Interviewer: The target is an Asteraceae protein annotated as nucleotide-binding, alpha-beta plait.

Target sequence: MSWLLQVLLQGIPPNATIEDIERFLAGCDYDSSNIRLFFRQGASGSIRMALVNFLTPTAAMSAMITKNRGFCYNNQISMHVLQ

Starting antibody Fv, numbered sequentially along each chain: VH: EVQLVESGGSVVQPGRALRLSCAASGITFSDYNMYWVRQAPGKGLEWLGVILYDGRRKYYADSVKGRFTISRDNSKNTLYLQMNSLRIEDTAVYYCAKDLDPSEDIRGRMDVWGQGTTVTVSS VL: QSVLTQPRSVSGSPGQSVTISCTGTSSDVLDDFPISWYQQHPGKAPKFMIYDDSKRPSGVPDRFSGSKSGNTASLIISGLQAEDEADYYCSSNTLSQLVVFGGGTQLTVL

Backbone model:
Amino acid sequence: MSWLLQVLLQGIPPNATIEDIERFLAGCDYDSSNIRLFFRQGASGSIRMALVNFLTPTAAMSAMITKNRGFCYNNQISMHVLQ
Amino acid sequence: EVQLVESGGSVVQPGRALRLSCAASGITFSDYNMYWVRQAPGKGLEWLGVILYDGRRKYYADSVKGRFTISRDNSKNTLYLQMNSLRIEDTAVYYCAKDLDPSEDIRGRMDVWGQGTTVTVSS
Amino acid sequence: QSVLTQPRSVSGSPGQSVTISCTGTSSDVLDDFPISWYQQHPGKAPKFMIYDDSKRPSGVPDRFSGSKSGNTASLIISGLQAEDEADYYCSSNTLSQLVVFGGGTQLTVL
């Protein structure tokens, strides 16, 4: 599996679309055909997440540097590389 | 009442291709993500893939990736499964199923299933 | 082997209760994905019985209930009836597999 190329986005607004996530990631080198949205049960209720595959480890790191803690609508998105 | 009806199952030789159809009625088809699931004789259920409501994104189980393609025609309320390079182990009953609620999330809550269509791959 | 493990078979007598377990492996999952349960009679399509761990779709009798604790989900069938004799499958998600089914449990009503 390509775990080194995957980034988890947390805090996705419940009404955000895949297009909104593409907009949040504008300028990044990711695989737009493989964005996956899902919910997970967190300590304070359901958390909406997106799993995004990046084309290279450098692309993933660049996205982390430029997009982490950015906003999708009113929600601050935290990003984590899966390892 | 929501109904899903699969068709196109037949007996085919290994290496051949086959296309299955799933006709939907009683829902606004274009609102729902759709699934394909199969069941080999005497075996359990195996998820094959999902296509999102607008047809733009498709995801496949590793066992069929590269050989099977899911598509949909929302104007005809029809879901499709194109199966290429069929193998003996693809012998199964094939089901289509509807996601419970409209969503862009892949939730796997399959509330309505078709009756299934049988594919037999045999030399 | 499936990442969701179910017993191969369980049995019970009419009027009794049985529990069918579904246990997830933890190797590549994010915590606490929701569980669904399906009932399948021979020659028939699966029927949606429980979703989101414990919710019942309309038309499913309340003698069917679901729960989840840690990595183990349970389908509880009380007041067993002859028509409950069927195969039962749990289903969930993982990061590596988008949708996964357990191996199935054959319920016999004796």

Designer: All structures and binding outcomes here are predicted from modeled complexes, not measured.

Interviewer: The first round is VL L98V, in CDR-L3, where leucine rests against target R36. What happens?

Designer: The swap is expected to help, and it becomes the reference. Valine still meets R36, so the contacts don't explain the gain.

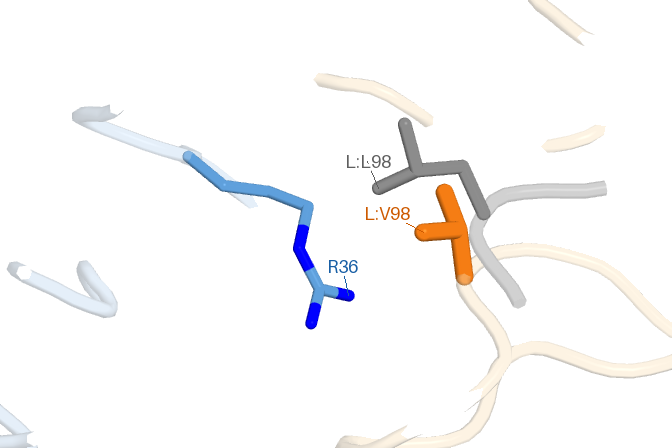
VL L98V beside target R36, with the old side chain gray, the new one orange and target residues blue. Only one of the repeated predictions is pictured each time, with dashes for its possible hydrogen bonds; only those that persist from model to model count as bonds in the text.

Interviewer: And VL P34Y? That CDR-L1 proline only grazes target F39 and R40.

Designer: It is predicted to bind better and joins the reference. Tyrosine lies against target Q41 and hydrogen-bonds to S46, probably thanks to its reach. VL D53 and K68 also gain hydrogen bonds to Q41, though VL S96 loses target W3.

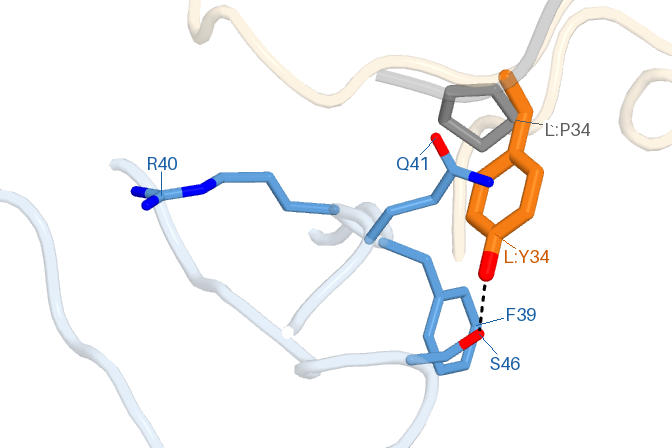
VL P34Y with target F39, R40, Q41 and S46.

Interviewer: Next is VH R57V + VH Y59F + VL Y34R. In CDR-H2, R57 touches target I18, salt-bridges E22 and hydrogen-bonds to the S32 backbone. Y59 touches target N34 and R36 and bonds to the I35 backbone. VL Y34 holds Q41 and S46.

Designer: This is a far poorer predicted binder, with no reliable placement on the target. Valine and phenylalanine cannot make those side-chain hydrogen bonds, but no single swap can be blamed.

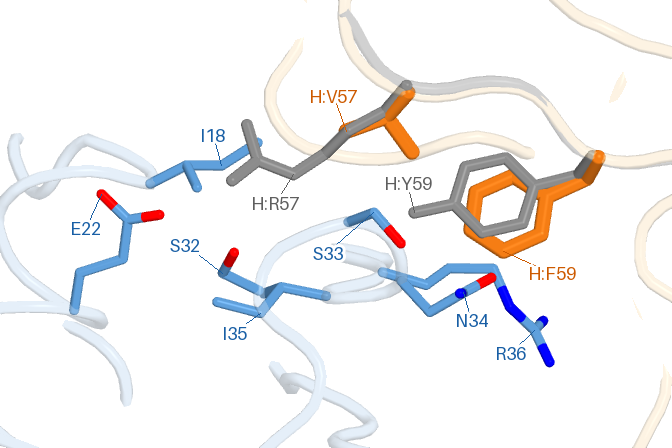
VH Y59F + R57V overlaid on the reference pose, with target I18, E22 and S32 through R36.

Interviewer: What about VH D105N + VL D32Q + VL L95Q? D105, in CDR-H3, lies along target L37, F38 and F39, bonds to the F38 backbone and salt-bridges R48. D32 touches target R40 and pairs backbones with Q41. L95 touches F38 and bonds through its backbone to R36.

Designer: The set is expected to hurt badly, and the model finds no convincing arrangement. Losing the charge facing R48 is one plausible cause among three simultaneous changes.

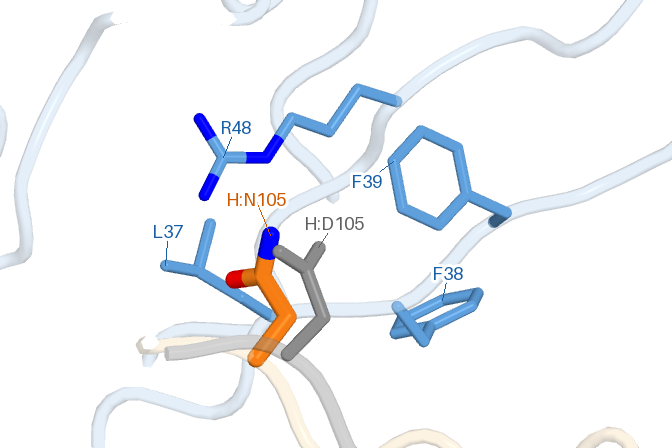
VH D105N overlaid on the reference pose, with target L37, F38, F39 and R48.

Interviewer: How does VH D105E fare alone, at that same site?

Designer: It is predicted to bind far worse. Glutamate still touches target L37 through F39, but the F38 hydrogen bond and R48 salt bridge vanish, as does VL K68's bond to Q41. The extra carbon probably misplaces the charge.

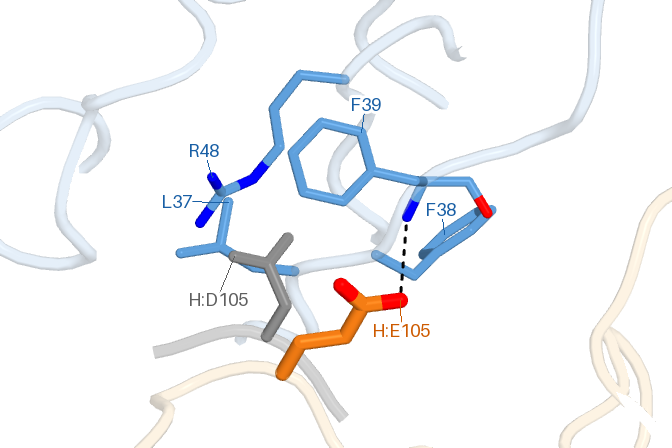
VH D105E with target L37, F38, F39 and R48.

Interviewer: And VL D32K, where aspartate meets target R40 and the Q41 backbone?

Designer: It is less likely to bind, by the model. The backbone bond survives, but the R40 contact goes, perhaps because lysine and arginine repel.

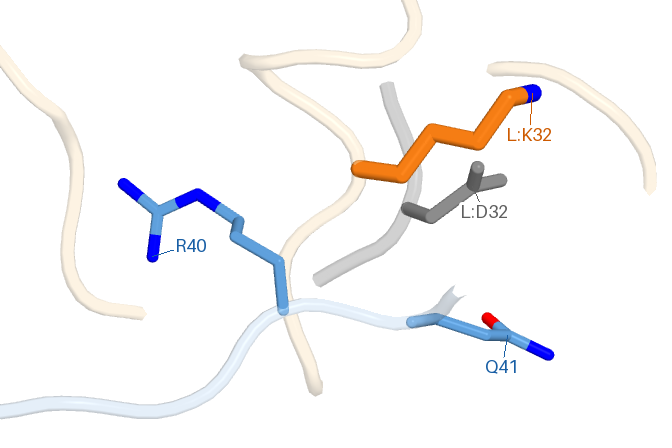
VL D32K with target R40 and Q41.

Interviewer: VH Y59H replaces the tyrosine that touches target N34, I35 and R36.

Designer: Predicted binding is about unchanged, so tyrosine stays. Histidine keeps only the N34 contact, suggesting that the I35 hydrogen bond is dispensable.

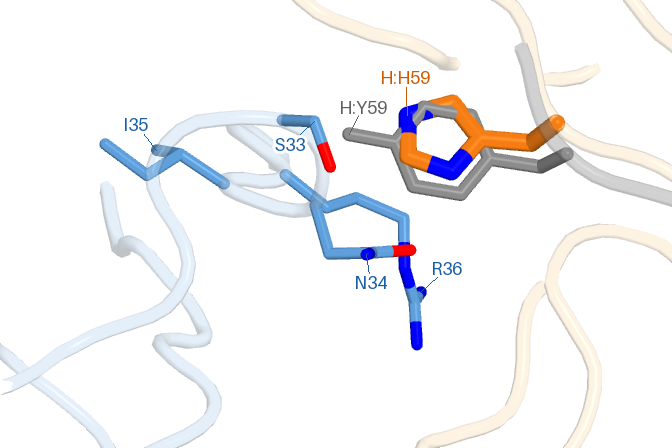
VH Y59H with target S33, N34, I35 and R36.

Interviewer: Then VL Y34P + S96E + V98A. Y34 holds target Q41 and S46, S96 has no stable contact, and V98 touches R36.

Designer: Together they are predicted to destabilize the complex. Proline merely brushes target F39, glutamate brushes R36, alanine keeps R36, and VL K68 releases Q41. Undoing the helpful tyrosine probably contributes, though the others may too.

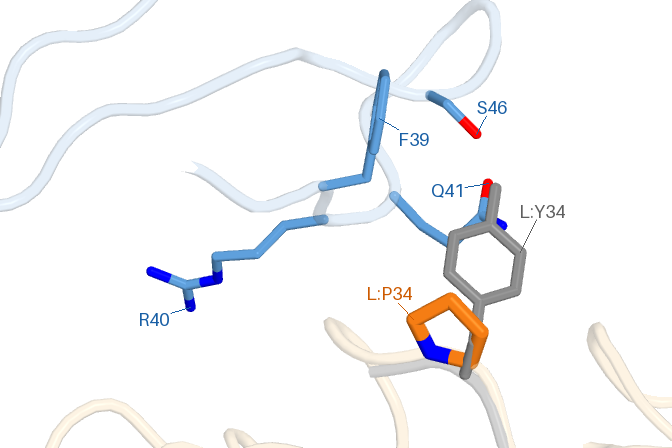
VL Y34P with target F39, R40, Q41 and S46.

Interviewer: What of VL L30A? In the reference, this CDR-L1 leucine has no lasting target contact.

Designer: It makes little predicted difference and isn't kept. Alanine also stays clear of the target, which may explain the tolerance, while VL Y34 picks up target R40.

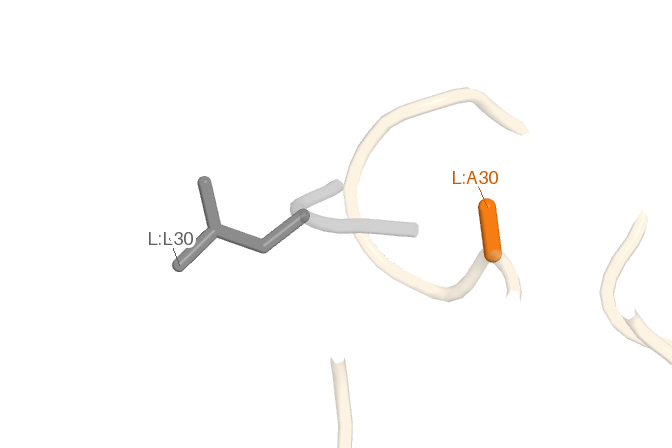
VL L30A, with the old binder overlaid on the new pose and no target residue near enough to draw.

Interviewer: And VL Y34D, replacing the ring beside target Q41 and S46?

Designer: That is a poorer predicted binder. Aspartate hydrogen-bonds to Q41 but loses S46, and VL D53 and K68 both let go of Q41. The larger ring apparently supports the surrounding network.

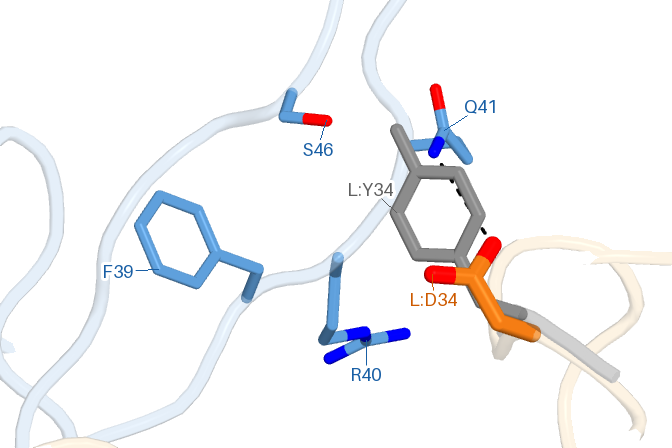
VL Y34D with target F39, R40, Q41 and S46.

Interviewer: VL T94N changes a CDR-L3 residue whose backbone bonds to target R36.

Designer: The prediction hardly moves, and the reference stands. Asparagine keeps the bond, as one might expect of a backbone contact.

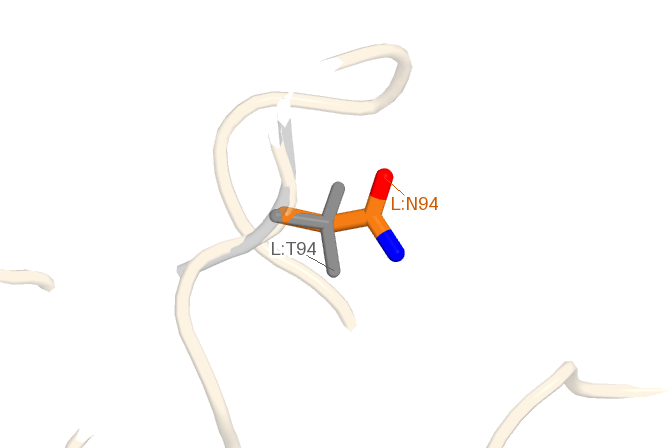
VL T94N, with no target residue near enough to draw.

Interviewer: Now VH R57Y + VL N93L + VL T94N. R57 engages target I18, E22 and S32, N93 has no regular partner, and T94 bonds to R36.

Designer: The combination is predicted to stabilize the complex and becomes the reference. Tyrosine keeps target I18 and S32, adds S33, and hydrogen-bonds to E22 in place of the salt bridge. Leucine skims F38 and F39, and asparagine retains R36. T94N alone was neutral, so the gain probably involves the other swaps, which remain unseparated.

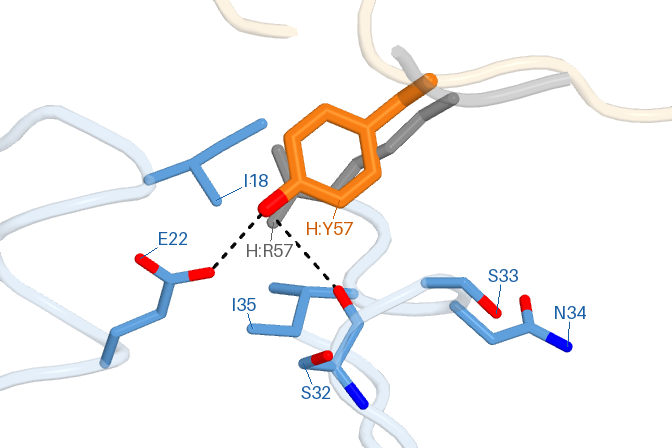
VH R57Y with target I18, E22, S32, S33, N34 and I35.

Interviewer: What does VH Y57D do to that patch around target I18 and E22?

Designer: It is much less likely to bind, by the model, which gives no dependable pose. A short acid probably covers I18 poorly and repels E22.

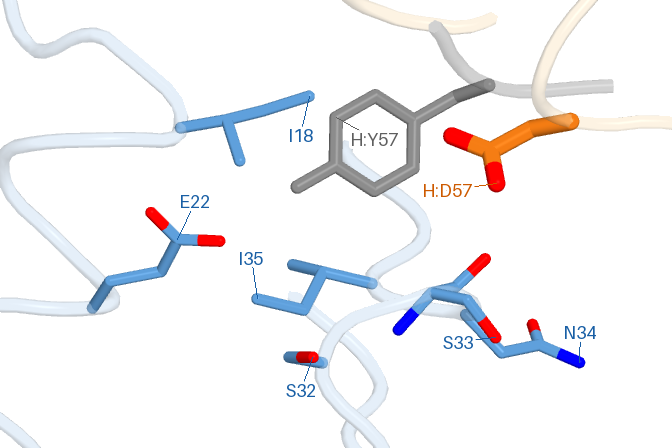
VH Y57D with target I18, E22, S32, S33, N34 and I35.

Interviewer: Consider VL D28N + D31K + S96R, all at positions without a consistent target contact.

Designer: Predicted binding stays level, and none is kept. Asparagine remains free, lysine grazes target Q41, and arginine rests on W3. These peripheral contacts seem to add little.

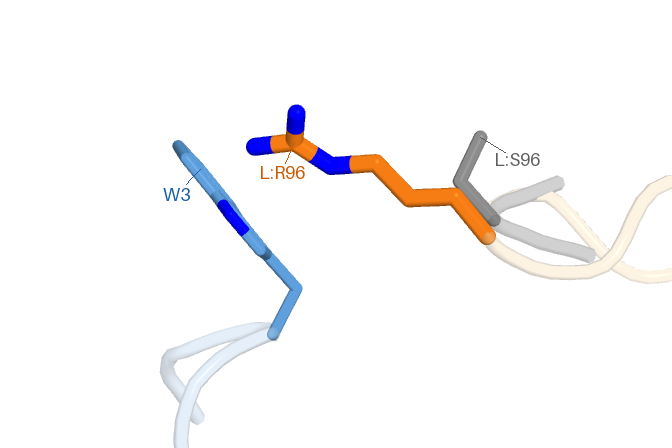
VL S96R with target W3.

Interviewer: And VH Y59L, where tyrosine spans target N34, I35 and R36?

Designer: It is expected to hurt greatly. Leucine keeps only R36, and a new salt bridge from VL D32 to target R40 doesn't compensate. Since histidine was tolerated, a flat ring against N34 may be what matters.

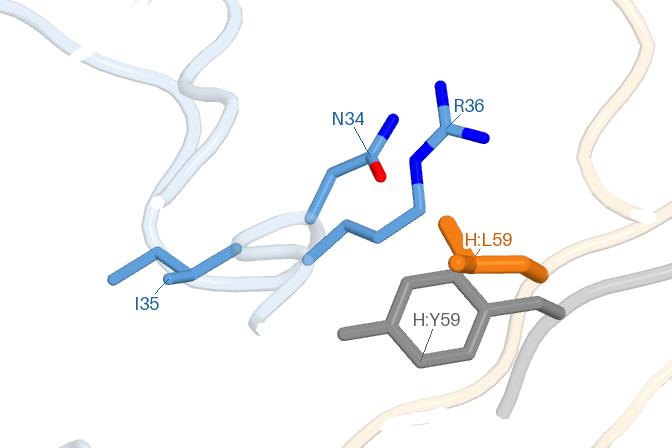
VH Y59L with target N34, I35 and R36.

Interviewer: How about VL D28N alone, away from the target?

Designer: It is predicted to be neutral and is left out. Asparagine finds no partner either, so this charge seems unimportant.

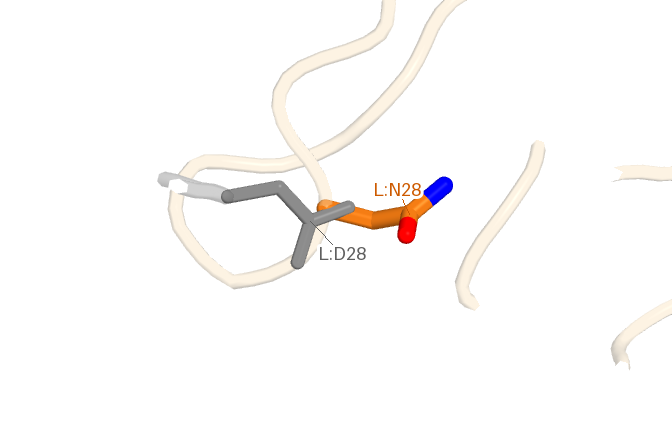
VL D28N, with no target residue near enough to draw.

Interviewer: VH E104T alters a CDR-H3 glutamate that touches target T17 and bonds to the I18 backbone.

Designer: It is predicted to bind worse. Threonine trades both contacts for a hydrogen bond to target R48, probably being too short to reach the start of the helix at I18.

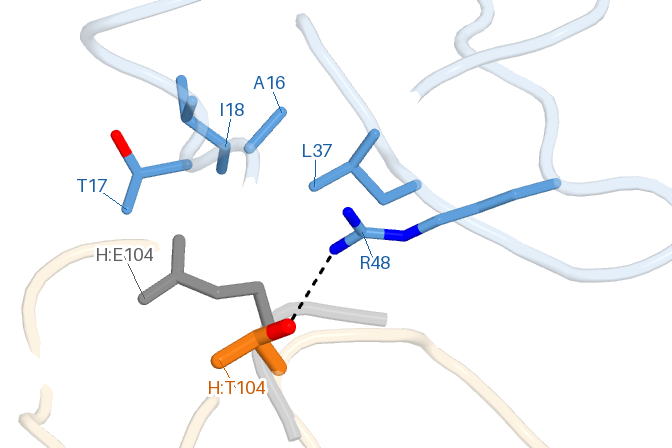
VH E104T with target A16, T17, I18, L37 and R48.

Interviewer: Then VH Y59H + VH I106M + VL V98I. Y59 spans target N34 through R36, I106 touches R36 and pairs backbones with L37, and V98 touches R36.

Designer: This is a much poorer predicted binder, and the contacts don't show why. Most persist, histidine bonds to target N34 instead of I35, and VH E104 gains packing on I18. Y59H alone was neutral, so the other swaps or their combination may disturb the fit around R36.

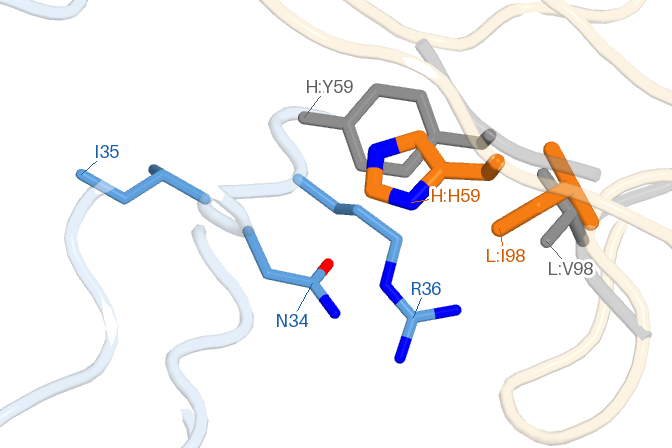
VH Y59H + VL V98I with target N34, I35 and R36.

Interviewer: Which design comes out best overall?

Designer: The one carrying VH R57Y and VL P34Y + N93L + T94N + L98V. It is predicted to bind far better than the start, with a confidently modeled interface.

Final sequence: VH: EVQLVESGGSVVQPGRALRLSCAASGITFSDYNMYWVRQAPGKGLEWLGVILYDGRYKYYADSVKGRFTISRDNSKNTLYLQMNSLRIEDTAVYYCAKDLDPSEDIRGRMDVWGQGTTVTVSS VL: QSVLTQPRSVSGSPGQSVTISCTGTSSDVLDDFYISWYQQHPGKAPKFMIYDDSKRPSGVPDRFSGSKSGNTASLIISGLQAEDEADYYCSSLNLSQVVVFGGGTQLTVL

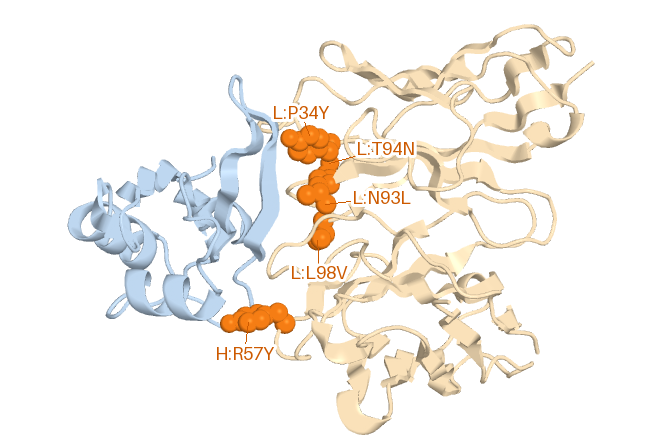
The whole final complex, with the target pale blue, the binder pale orange and side chains that differ from the start as orange spheres.

Interviewer: So what does this target want from a binder?

Designer: The predictions favor a close fit along its R36 to Q41 strand. That means aspartate at VH 105 facing target R48, backbone pairing from VH I106 to target L37, and valine over leucine at VL 98 beside target R36. Near target Q41 and S46, they favor tyrosine at VL 34.

Toward the target's helix, they favor a long acid at VH 104 and a large hydrogen-bond donor at VH 57, tyrosine in the best design. VH R56 also salt-bridges target E19 and E22 there, though it was never varied. VH 59 appears to need a polar ring against target N34.

They disfavor lengthening VH D105, shortening VH E104, an acid at VH 57 or VL 34, leucine at VH 59, and lysine at VL 32 beside target R40.